Engineer: The target is a hydroxyisourate hydrolase from Sporolactobacillus: MGALTTHILDLVNGRPAADVRVDLYEVNDARATFVCSRTTNKDGRMSEPLIHAGKLHSGTYELRFHIGDYFRESVSVKGAHPFLDIIPVRFNVASPLEDYHVPLLVSPYGYQVYRGS

The starting design is a 79-residue minibinder: SAEGPARIALGDVRALLRMPGEADSDLASWMERQLEQILSQPGVSEASRRMAREYLRRARALKPEVAAEEAAARRRRSQ

Backbone model:
Amino acid sequence: MGALTTHILDLVNGRPAADVRVDLYEVNDARATFVCSRTTNKDGRMSEPLIHAGKLHSGTYELRFHIGDYFRESVSVKGAHPFLDIIPVRFNVASPLEDYHVPLLVSPYGYQVYRGS
Amino acid sequence: SAEGPARIALGDVRALLRMPGEADSDLASWMERQLEQILSQPGVSEASRRMAREYLRRARALKPEVAAEEAAARRRRSQ
Repeated sequence: MGALTTHILDLVNGRPAADVRVDLYEVNDARATFVCSRTTNKDGRMSEPLIHAGKLHSGTYELRFHIGDYFRESVSVKGAHPFLDIIPVRFNVASPLEDYHVPLLVSPYGYQVYRGS
Repeated sequence: SAEGPARIALGDVRALLRMPGEADSDLASWMERQLEQILSQPGVSEASRRMAREYLRRARALKPEVAAEEAAARRRRSQ
């Protein structure tokens, strides 16, 4: 049964990114509707999935990672206004019985996103 | 030139190799692809190529370990 999860790794500090706010939206007809908000734990993961197994349905979703707030508090980033603020990741769920794990690899000036296992 | 992007990618891979417990199989494969791309670029310095080869060896060595941990996790869920 399909759940939606993420994992955030901070490449500049070499650790999981804790206390990052992640908002989830469902997109219909170019309109984004808020679904939930979660915050990453010490492992850069969430204690609960963004969407629990059995609750995922096919459609278009968008994750919004509040990485600017995270790096503003990091000793590795100087200044009050980091370059990356909110990273949007829009993706499709075609097979809602599958798990969707969408990790983020992030540094202050770049990121990578992929569908994991 | 290709050297700038290569140095950024090497830094990213180095950071991930220092967090091997955070890797999954797709992340390990992603690291391999970045390193292979660096090695395919003609404008990359020999120092960066040497580093890419070393990181590639480490990323490839990581893949069996990650696969074994994923298999063990599946067994625990079925217990």

Where do they meet?

Analyst: The target's site includes strand residues His7, Leu9, Gly14, Arg15, Pro16, Leu105 and Gln112, and loop residues Leu11, Asp43 and Tyr114 through Ser117. The binder faces it with helix 1, helix 2 and the loop between them. Every structure and effect here is computed, with a prediction rather than an assay deciding each outcome.

Engineer: With the starting design as the baseline, what does Asp24→Asn do in the binder's loop?

Analyst: The predicted effect is negative. Asp24 only grazes the target's His101, Pro103, Tyr114, Gly116 and Ser117, yet with Asn the binder cannot be placed reliably. Asn keeps the size and drops the charge, so the carboxylate may matter.

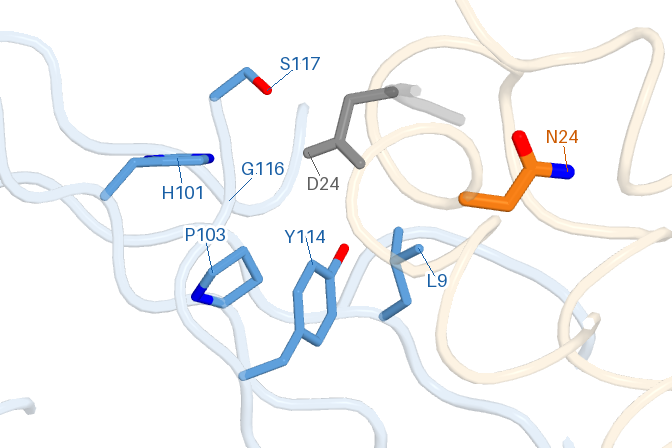
Asp24→Asn on the baseline pose near the target's His101, Pro103 and Tyr114, with the old side chain gray, the new one orange and target residues blue. Each close-up shows one of several predicted models, with close polar atoms joined by dashes; only those that persist from model to model count as bonds in the text.

Engineer: And Asp24→Gly?

Analyst: This also has a negative predicted effect, and the pose is again uncertain. Gly removes the side chain and frees the backbone, which might loosen the loop.

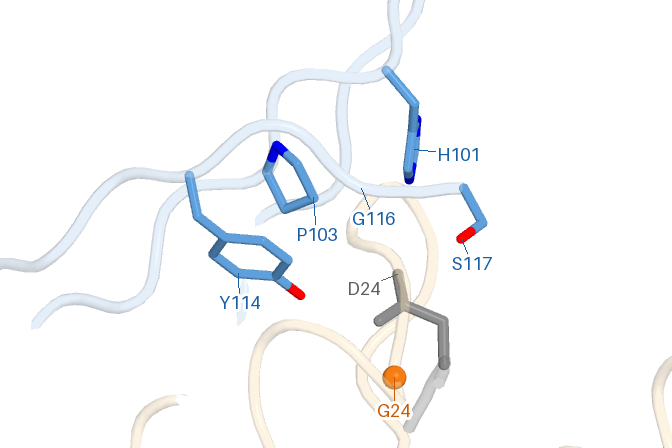
Asp24→Gly on the baseline pose, with the target's His101, Pro103, Tyr114 and Ser117.

Engineer: What about Asp24→Glu?

Analyst: Negative again in the prediction, with no dependable pose. Glu keeps the charge but reaches one carbon farther. Taken together, these swaps suggest the position needs both Asp's charge and its short length, although its faint contacts don't show why. Asp24 stays.

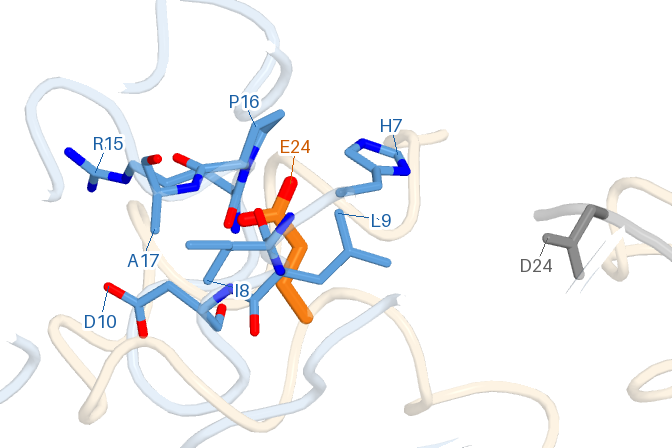
Asp24→Glu on the baseline pose, with the target's His7, Leu9, Arg15 and Pro16.

Engineer: How does Asp12→Ser fare in helix 1?

Analyst: The predicted effect is neutral. Asp12 rests against the target's Leu11, while the smaller Ser just brushes it. That contact apparently adds little as Asp makes it, and the baseline is unchanged.

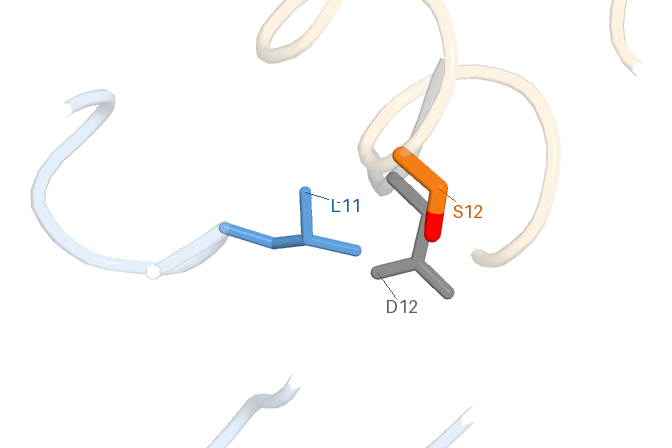
Asp12→Ser beside the target's Leu11.

Engineer: One turn along, what does Leu16→Ile do?

Analyst: The prediction is essentially unchanged. Leu16 lies against the target's Leu11 and Leu105, a natural setting for a hydrophobic side chain. Ile is hydrophobic too, but its pose is uncertain, so I can't say it keeps those contacts. Leu16 remains.

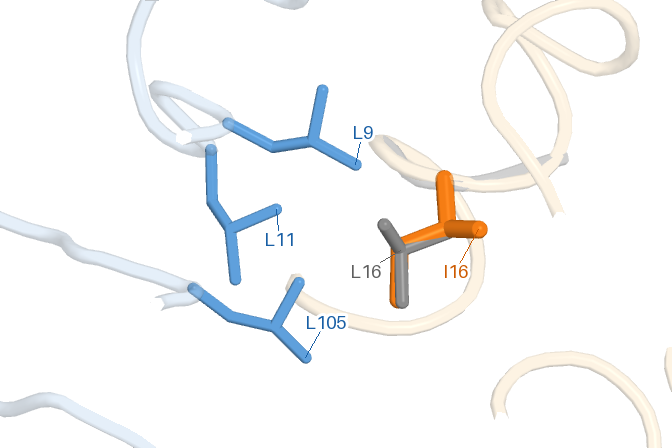
Leu16→Ile among the target's Leu9, Leu11 and Leu105.

Engineer: What comes of Met19→Tyr/Leu27→Phe/Trp30→Val?

Analyst: Together they have a negative predicted effect. In the baseline, loop residue Met19 covers the target's Leu9, Gly14 and Arg15. In helix 2, Leu27 meets Leu105 and Tyr114, and Trp30 meets Leu105 and Gln112. The variant has no reliable placement. Two new rings and the loss of a large one may spoil the fit, but no single swap can be blamed.

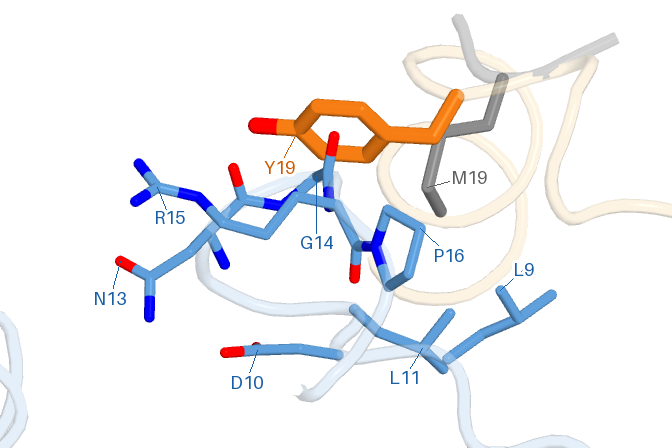
Met19→Tyr on the baseline pose, with the target's Leu9, Gly14, Arg15 and Pro16.

Engineer: What about Asp26→Thr, early in helix 2?

Analyst: Here the predicted effect is positive. Like Asp, Thr sits against the target's Tyr114 and Gly116 and hydrogen-bonds with Ser117, now partly through its own backbone. New hydrogen bonds appear around it: the binder's Asp24 reaches Tyr114, and both Glu70 and the backbone of Ser25 reach Ser117. The binder's Trp30 loses touch with Leu105. An uncharged side chain may settle more easily against this stretch, letting its neighbours engage. Thr26 joins the baseline.

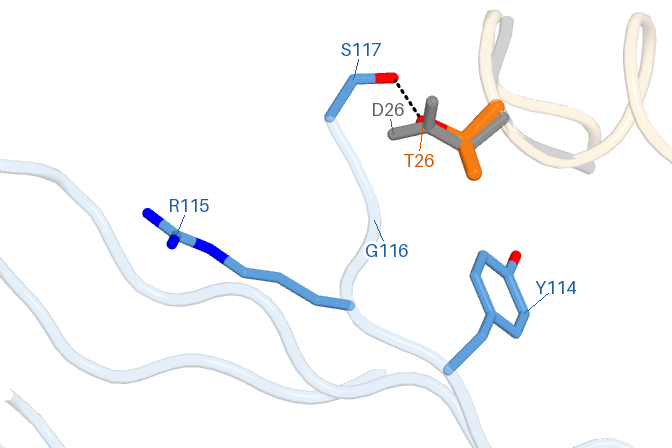
Asp26→Thr beside the target's Tyr114, Gly116 and Ser117.

Engineer: On that baseline, what does Trp30→Met do?

Analyst: The predicted effect is strongly negative. Trp30 leans on the target's Gln112, and with Met the binder has no trustworthy pose. In this background the broad ring may help seat helix 2, so Trp30 is retained.

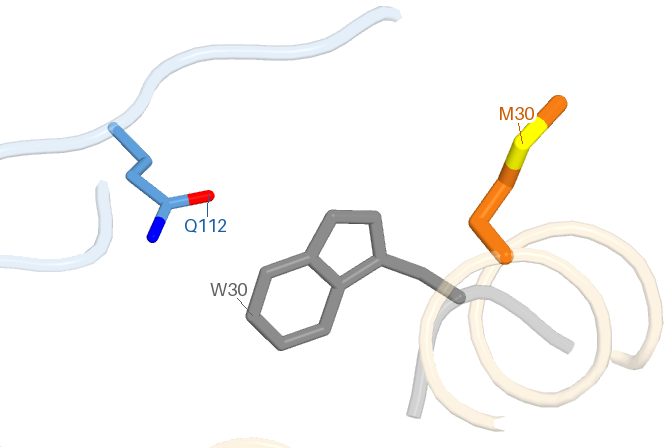
Trp30→Met on the baseline pose, near the target's Gln112.

Engineer: Back in the loop, how does Glu22→His do?

Analyst: It has a positive predicted effect. Glu22 hydrogen-bonds to the target's His7 and touches His7, Leu9 and Pro16. His keeps all of that and adds contact with Asp43. A mostly neutral ring plausibly suits a spot next to an acidic residue better than a carboxylate does, while still offering a hydrogen bond. His22 is carried forward.

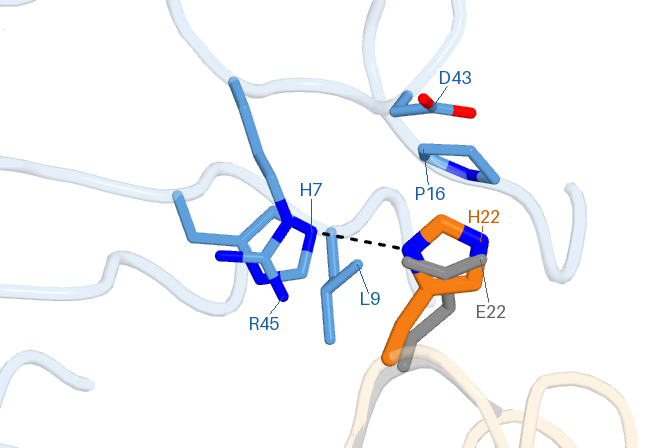
Glu22→His among the target's His7, Leu9, Pro16 and Asp43.

Engineer: And Glu70→Lys, over in helix 3?

Analyst: The prediction turns negative. Glu70 hydrogen-bonds to the target's Ser117, whereas Lys bonds to that residue's backbone. The binder's Ser25 gains a bond to Ser117, but Asp24 no longer nestles against Tyr114. Replacing an acceptor with a positively charged donor seems to rearrange this corner unfavorably.

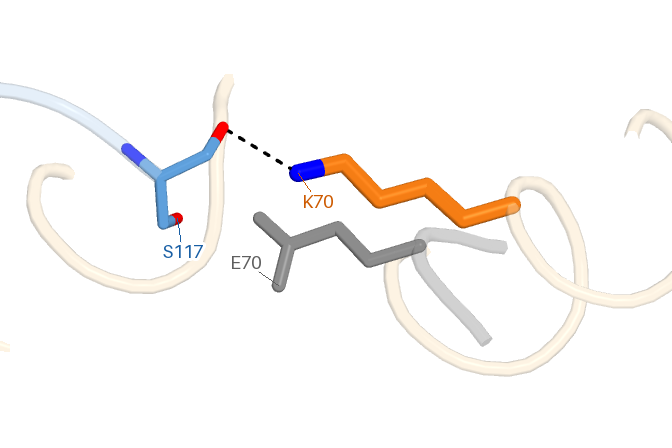
Glu70→Lys beside the target's Ser117.

Engineer: What does Glu70→Asn give?

Analyst: Another negative predicted effect. The shorter Asn makes no lasting contact with the target. Ser25 again picks up a bond to Ser117, while the binder's Thr26 loses its backbone bond there. Both replacements suggest that Glu's combination of reach and carboxylate suits the spot, and it stays.

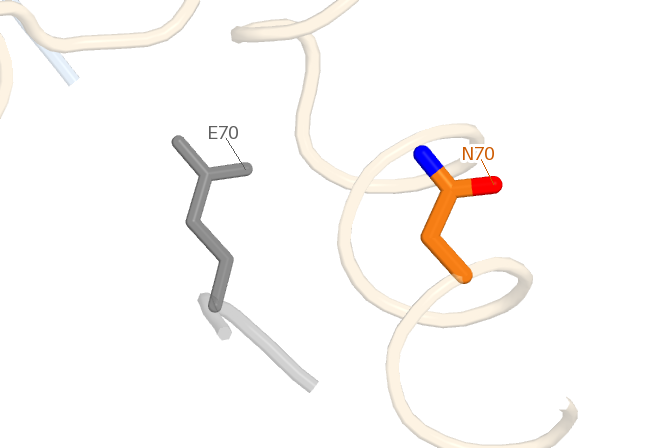
Glu70→Asn, with the old binder laid onto the new pose and no target residue close enough to draw.

Engineer: How about Asp12→Glu/Thr26→Val/Trp30→Met?

Analyst: The predicted effect is large and positive. Glu12 keeps the contact with the target's Leu11. Val26 gives up Thr's hydrogen bonds to Ser117 and lies against Tyr114 and Gly116. Met30 meets Tyr114, where Trp met Gln112. With Leu27, that puts three nonpolar binder side chains around the tyrosine, a plausible source of the gain, though this trial can't divide the credit. All three swaps enter the baseline.

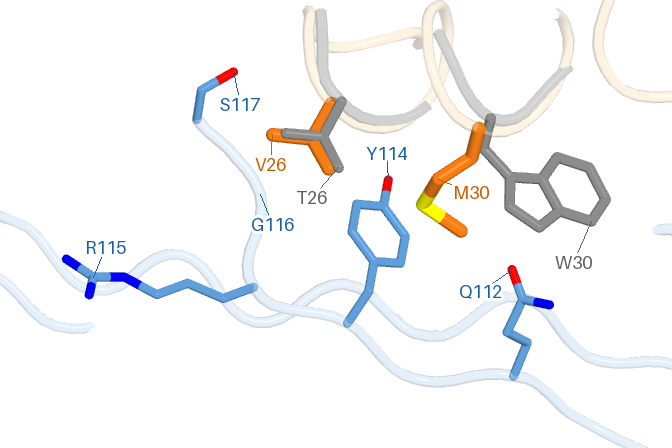
Thr26→Val and Trp30→Met near the target's Gln112, Tyr114, Gly116 and Ser117.

Engineer: What happens with the reversal, Met30→Trp?

Analyst: Its predicted effect is negative. Position 30 leaves the target's Tyr114 and returns to Gln112, and a new hydrogen bond from the binder's Glu12 to Gln112 doesn't compensate. This isolates Met30 as helpful here, although it is harmful in the earlier background. Its value evidently depends on the changes since made at positions 12, 22 or 26. Met30 stays.

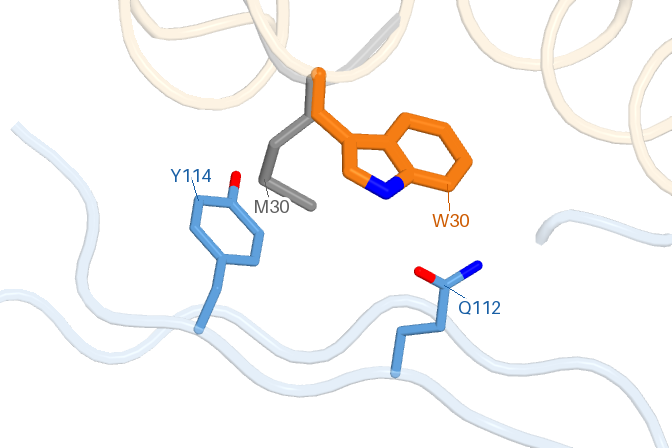
Met30→Trp near the target's Gln112 and Tyr114.

Engineer: What does Glu12→Arg/Ala15→Leu/Leu27→Ile do?

Analyst: The set has a strongly negative predicted effect. Arg12 and Leu15 both keep contact with the target's Leu11, with Arg adding a hydrogen bond to Gln112 and Leu reaching Gly14. Ile27 holds Tyr114 but loses Leu105. Elsewhere in the binder, Leu16 leaves Leu105, Met30 leaves Tyr114, and Ser25 loses its backbone bond to Ser117. The additions seem not to repay the lost hydrophobic packing, but the responsible swap is unresolved.

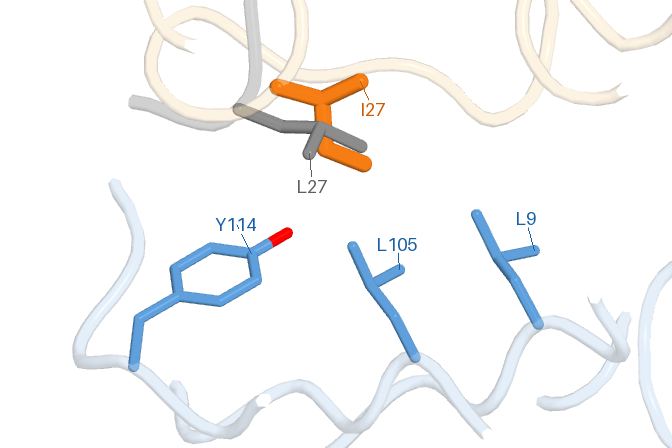
Leu27→Ile among the target's Leu9, Leu105 and Tyr114.

Engineer: And Glu12→Val/Asp24→His/Leu27→Ile?

Analyst: The predicted effect is sharply negative, and the binder's placement becomes doubtful. At stake are Glu12's contact with the target's Leu11, Asp24's hydrogen bond and contact with Tyr114, and Leu27's span from Leu105 to Tyr114. The result fits the earlier sensitivity of Asp24, though any of the three could contribute.

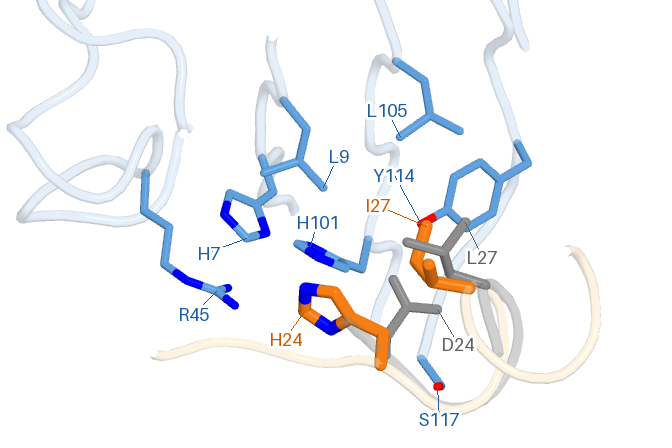
Asp24→His and Leu27→Ile on the baseline pose, with the target's His101, Leu105 and Tyr114.

Engineer: What does Glu12→Val do alone?

Analyst: It comes out negative in the prediction, though less so than the triple swap. Val still touches the target's Leu11, and the binder's Arg18 gains a hydrogen bond to the backbone of the target's Asn13, so the contacts don't explain the drop. One possibility is that beta-branched Val suits the helix less well than Glu. The baseline keeps Glu12.

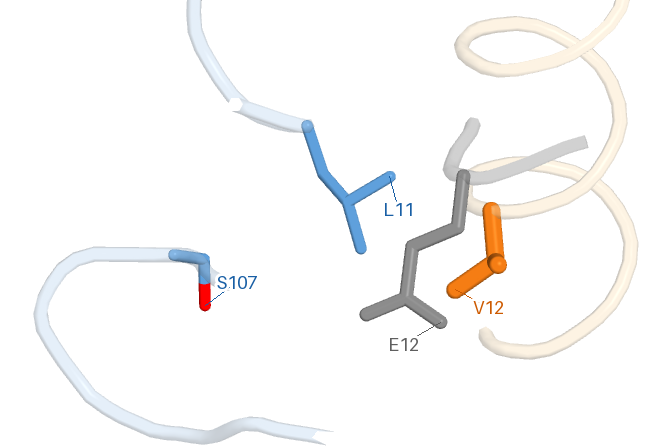
Glu12→Val near the target's Leu11 and Ser107.

Engineer: How does Met19→Gln fare?

Analyst: The predicted effect is negative, and by a wide margin. Gln covers the same target residues as Met, namely Leu9, Gly14, Arg15 and Pro16, and adds a hydrogen bond to the backbone of Asp10. The binder's Leu16 gains contact with Leu9, but His22 loses a hydrogen bond to His7. A polar amide probably fits this partly hydrophobic patch poorly and may disturb the loop. Met19 is kept.

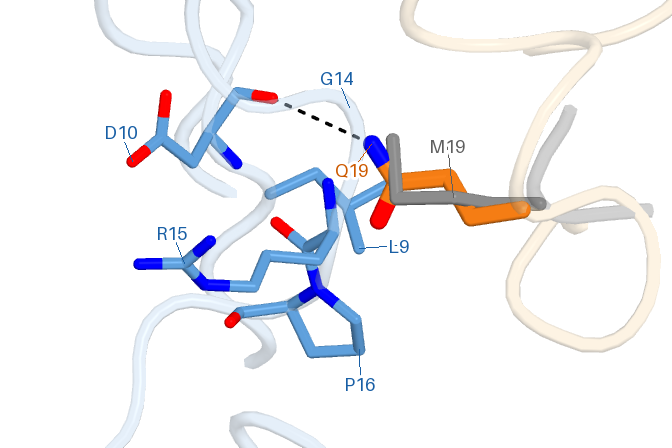
Met19→Gln among the target's Leu9, Asp10, Gly14, Arg15 and Pro16.

Engineer: Which design is best overall?

Analyst: The one carrying Asp12→Glu/Glu22→His/Asp26→Val/Trp30→Met. It is predicted to be far better than the start, with a confidently modelled interface. Its sequence is: SAEGPARIALGEVRALLRMPGHADSVLASMMERQLEQILSQPGVSEASRRMAREYLRRARALKPEVAAEEAAARRRRSQ

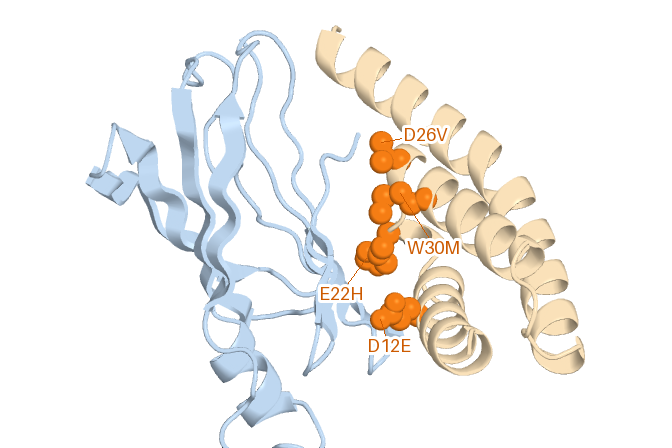
The whole final complex, with the target pale blue, the binder pale orange and the side chains that differ from the start as orange spheres.

Engineer: So what does this target want from a binder?

Analyst: The predictions favor nonpolar cover for the target's Leu11, Leu105 and Tyr114. The binder's Ala15 and Leu16 meet Leu11, Leu16 and Leu27 meet Leu105, and Val26, Leu27 and Met30 gather around Tyr114. Met30 is favored only in the company of the other changes. At position 12, Glu does better than Val.

In the binder's loop, they favor hydrophobic Met19 over the target's Leu9 and Pro16, and a His22 ring that hydrogen-bonds to His7 and the backbone of Asp43. The short, acidic Asp24 bonds to Tyr114, while Glu70 and the Ser25 backbone hold Ser117.

They disfavor replacing Asp24 or Glu70, putting a polar amide at 19, and keeping an acid at 22 or 26. Ile27 is suspect, though it appears only alongside other swaps. An extra hydrogen bond is no guarantee of progress, since several variants gain one and still fare worse in the predictions.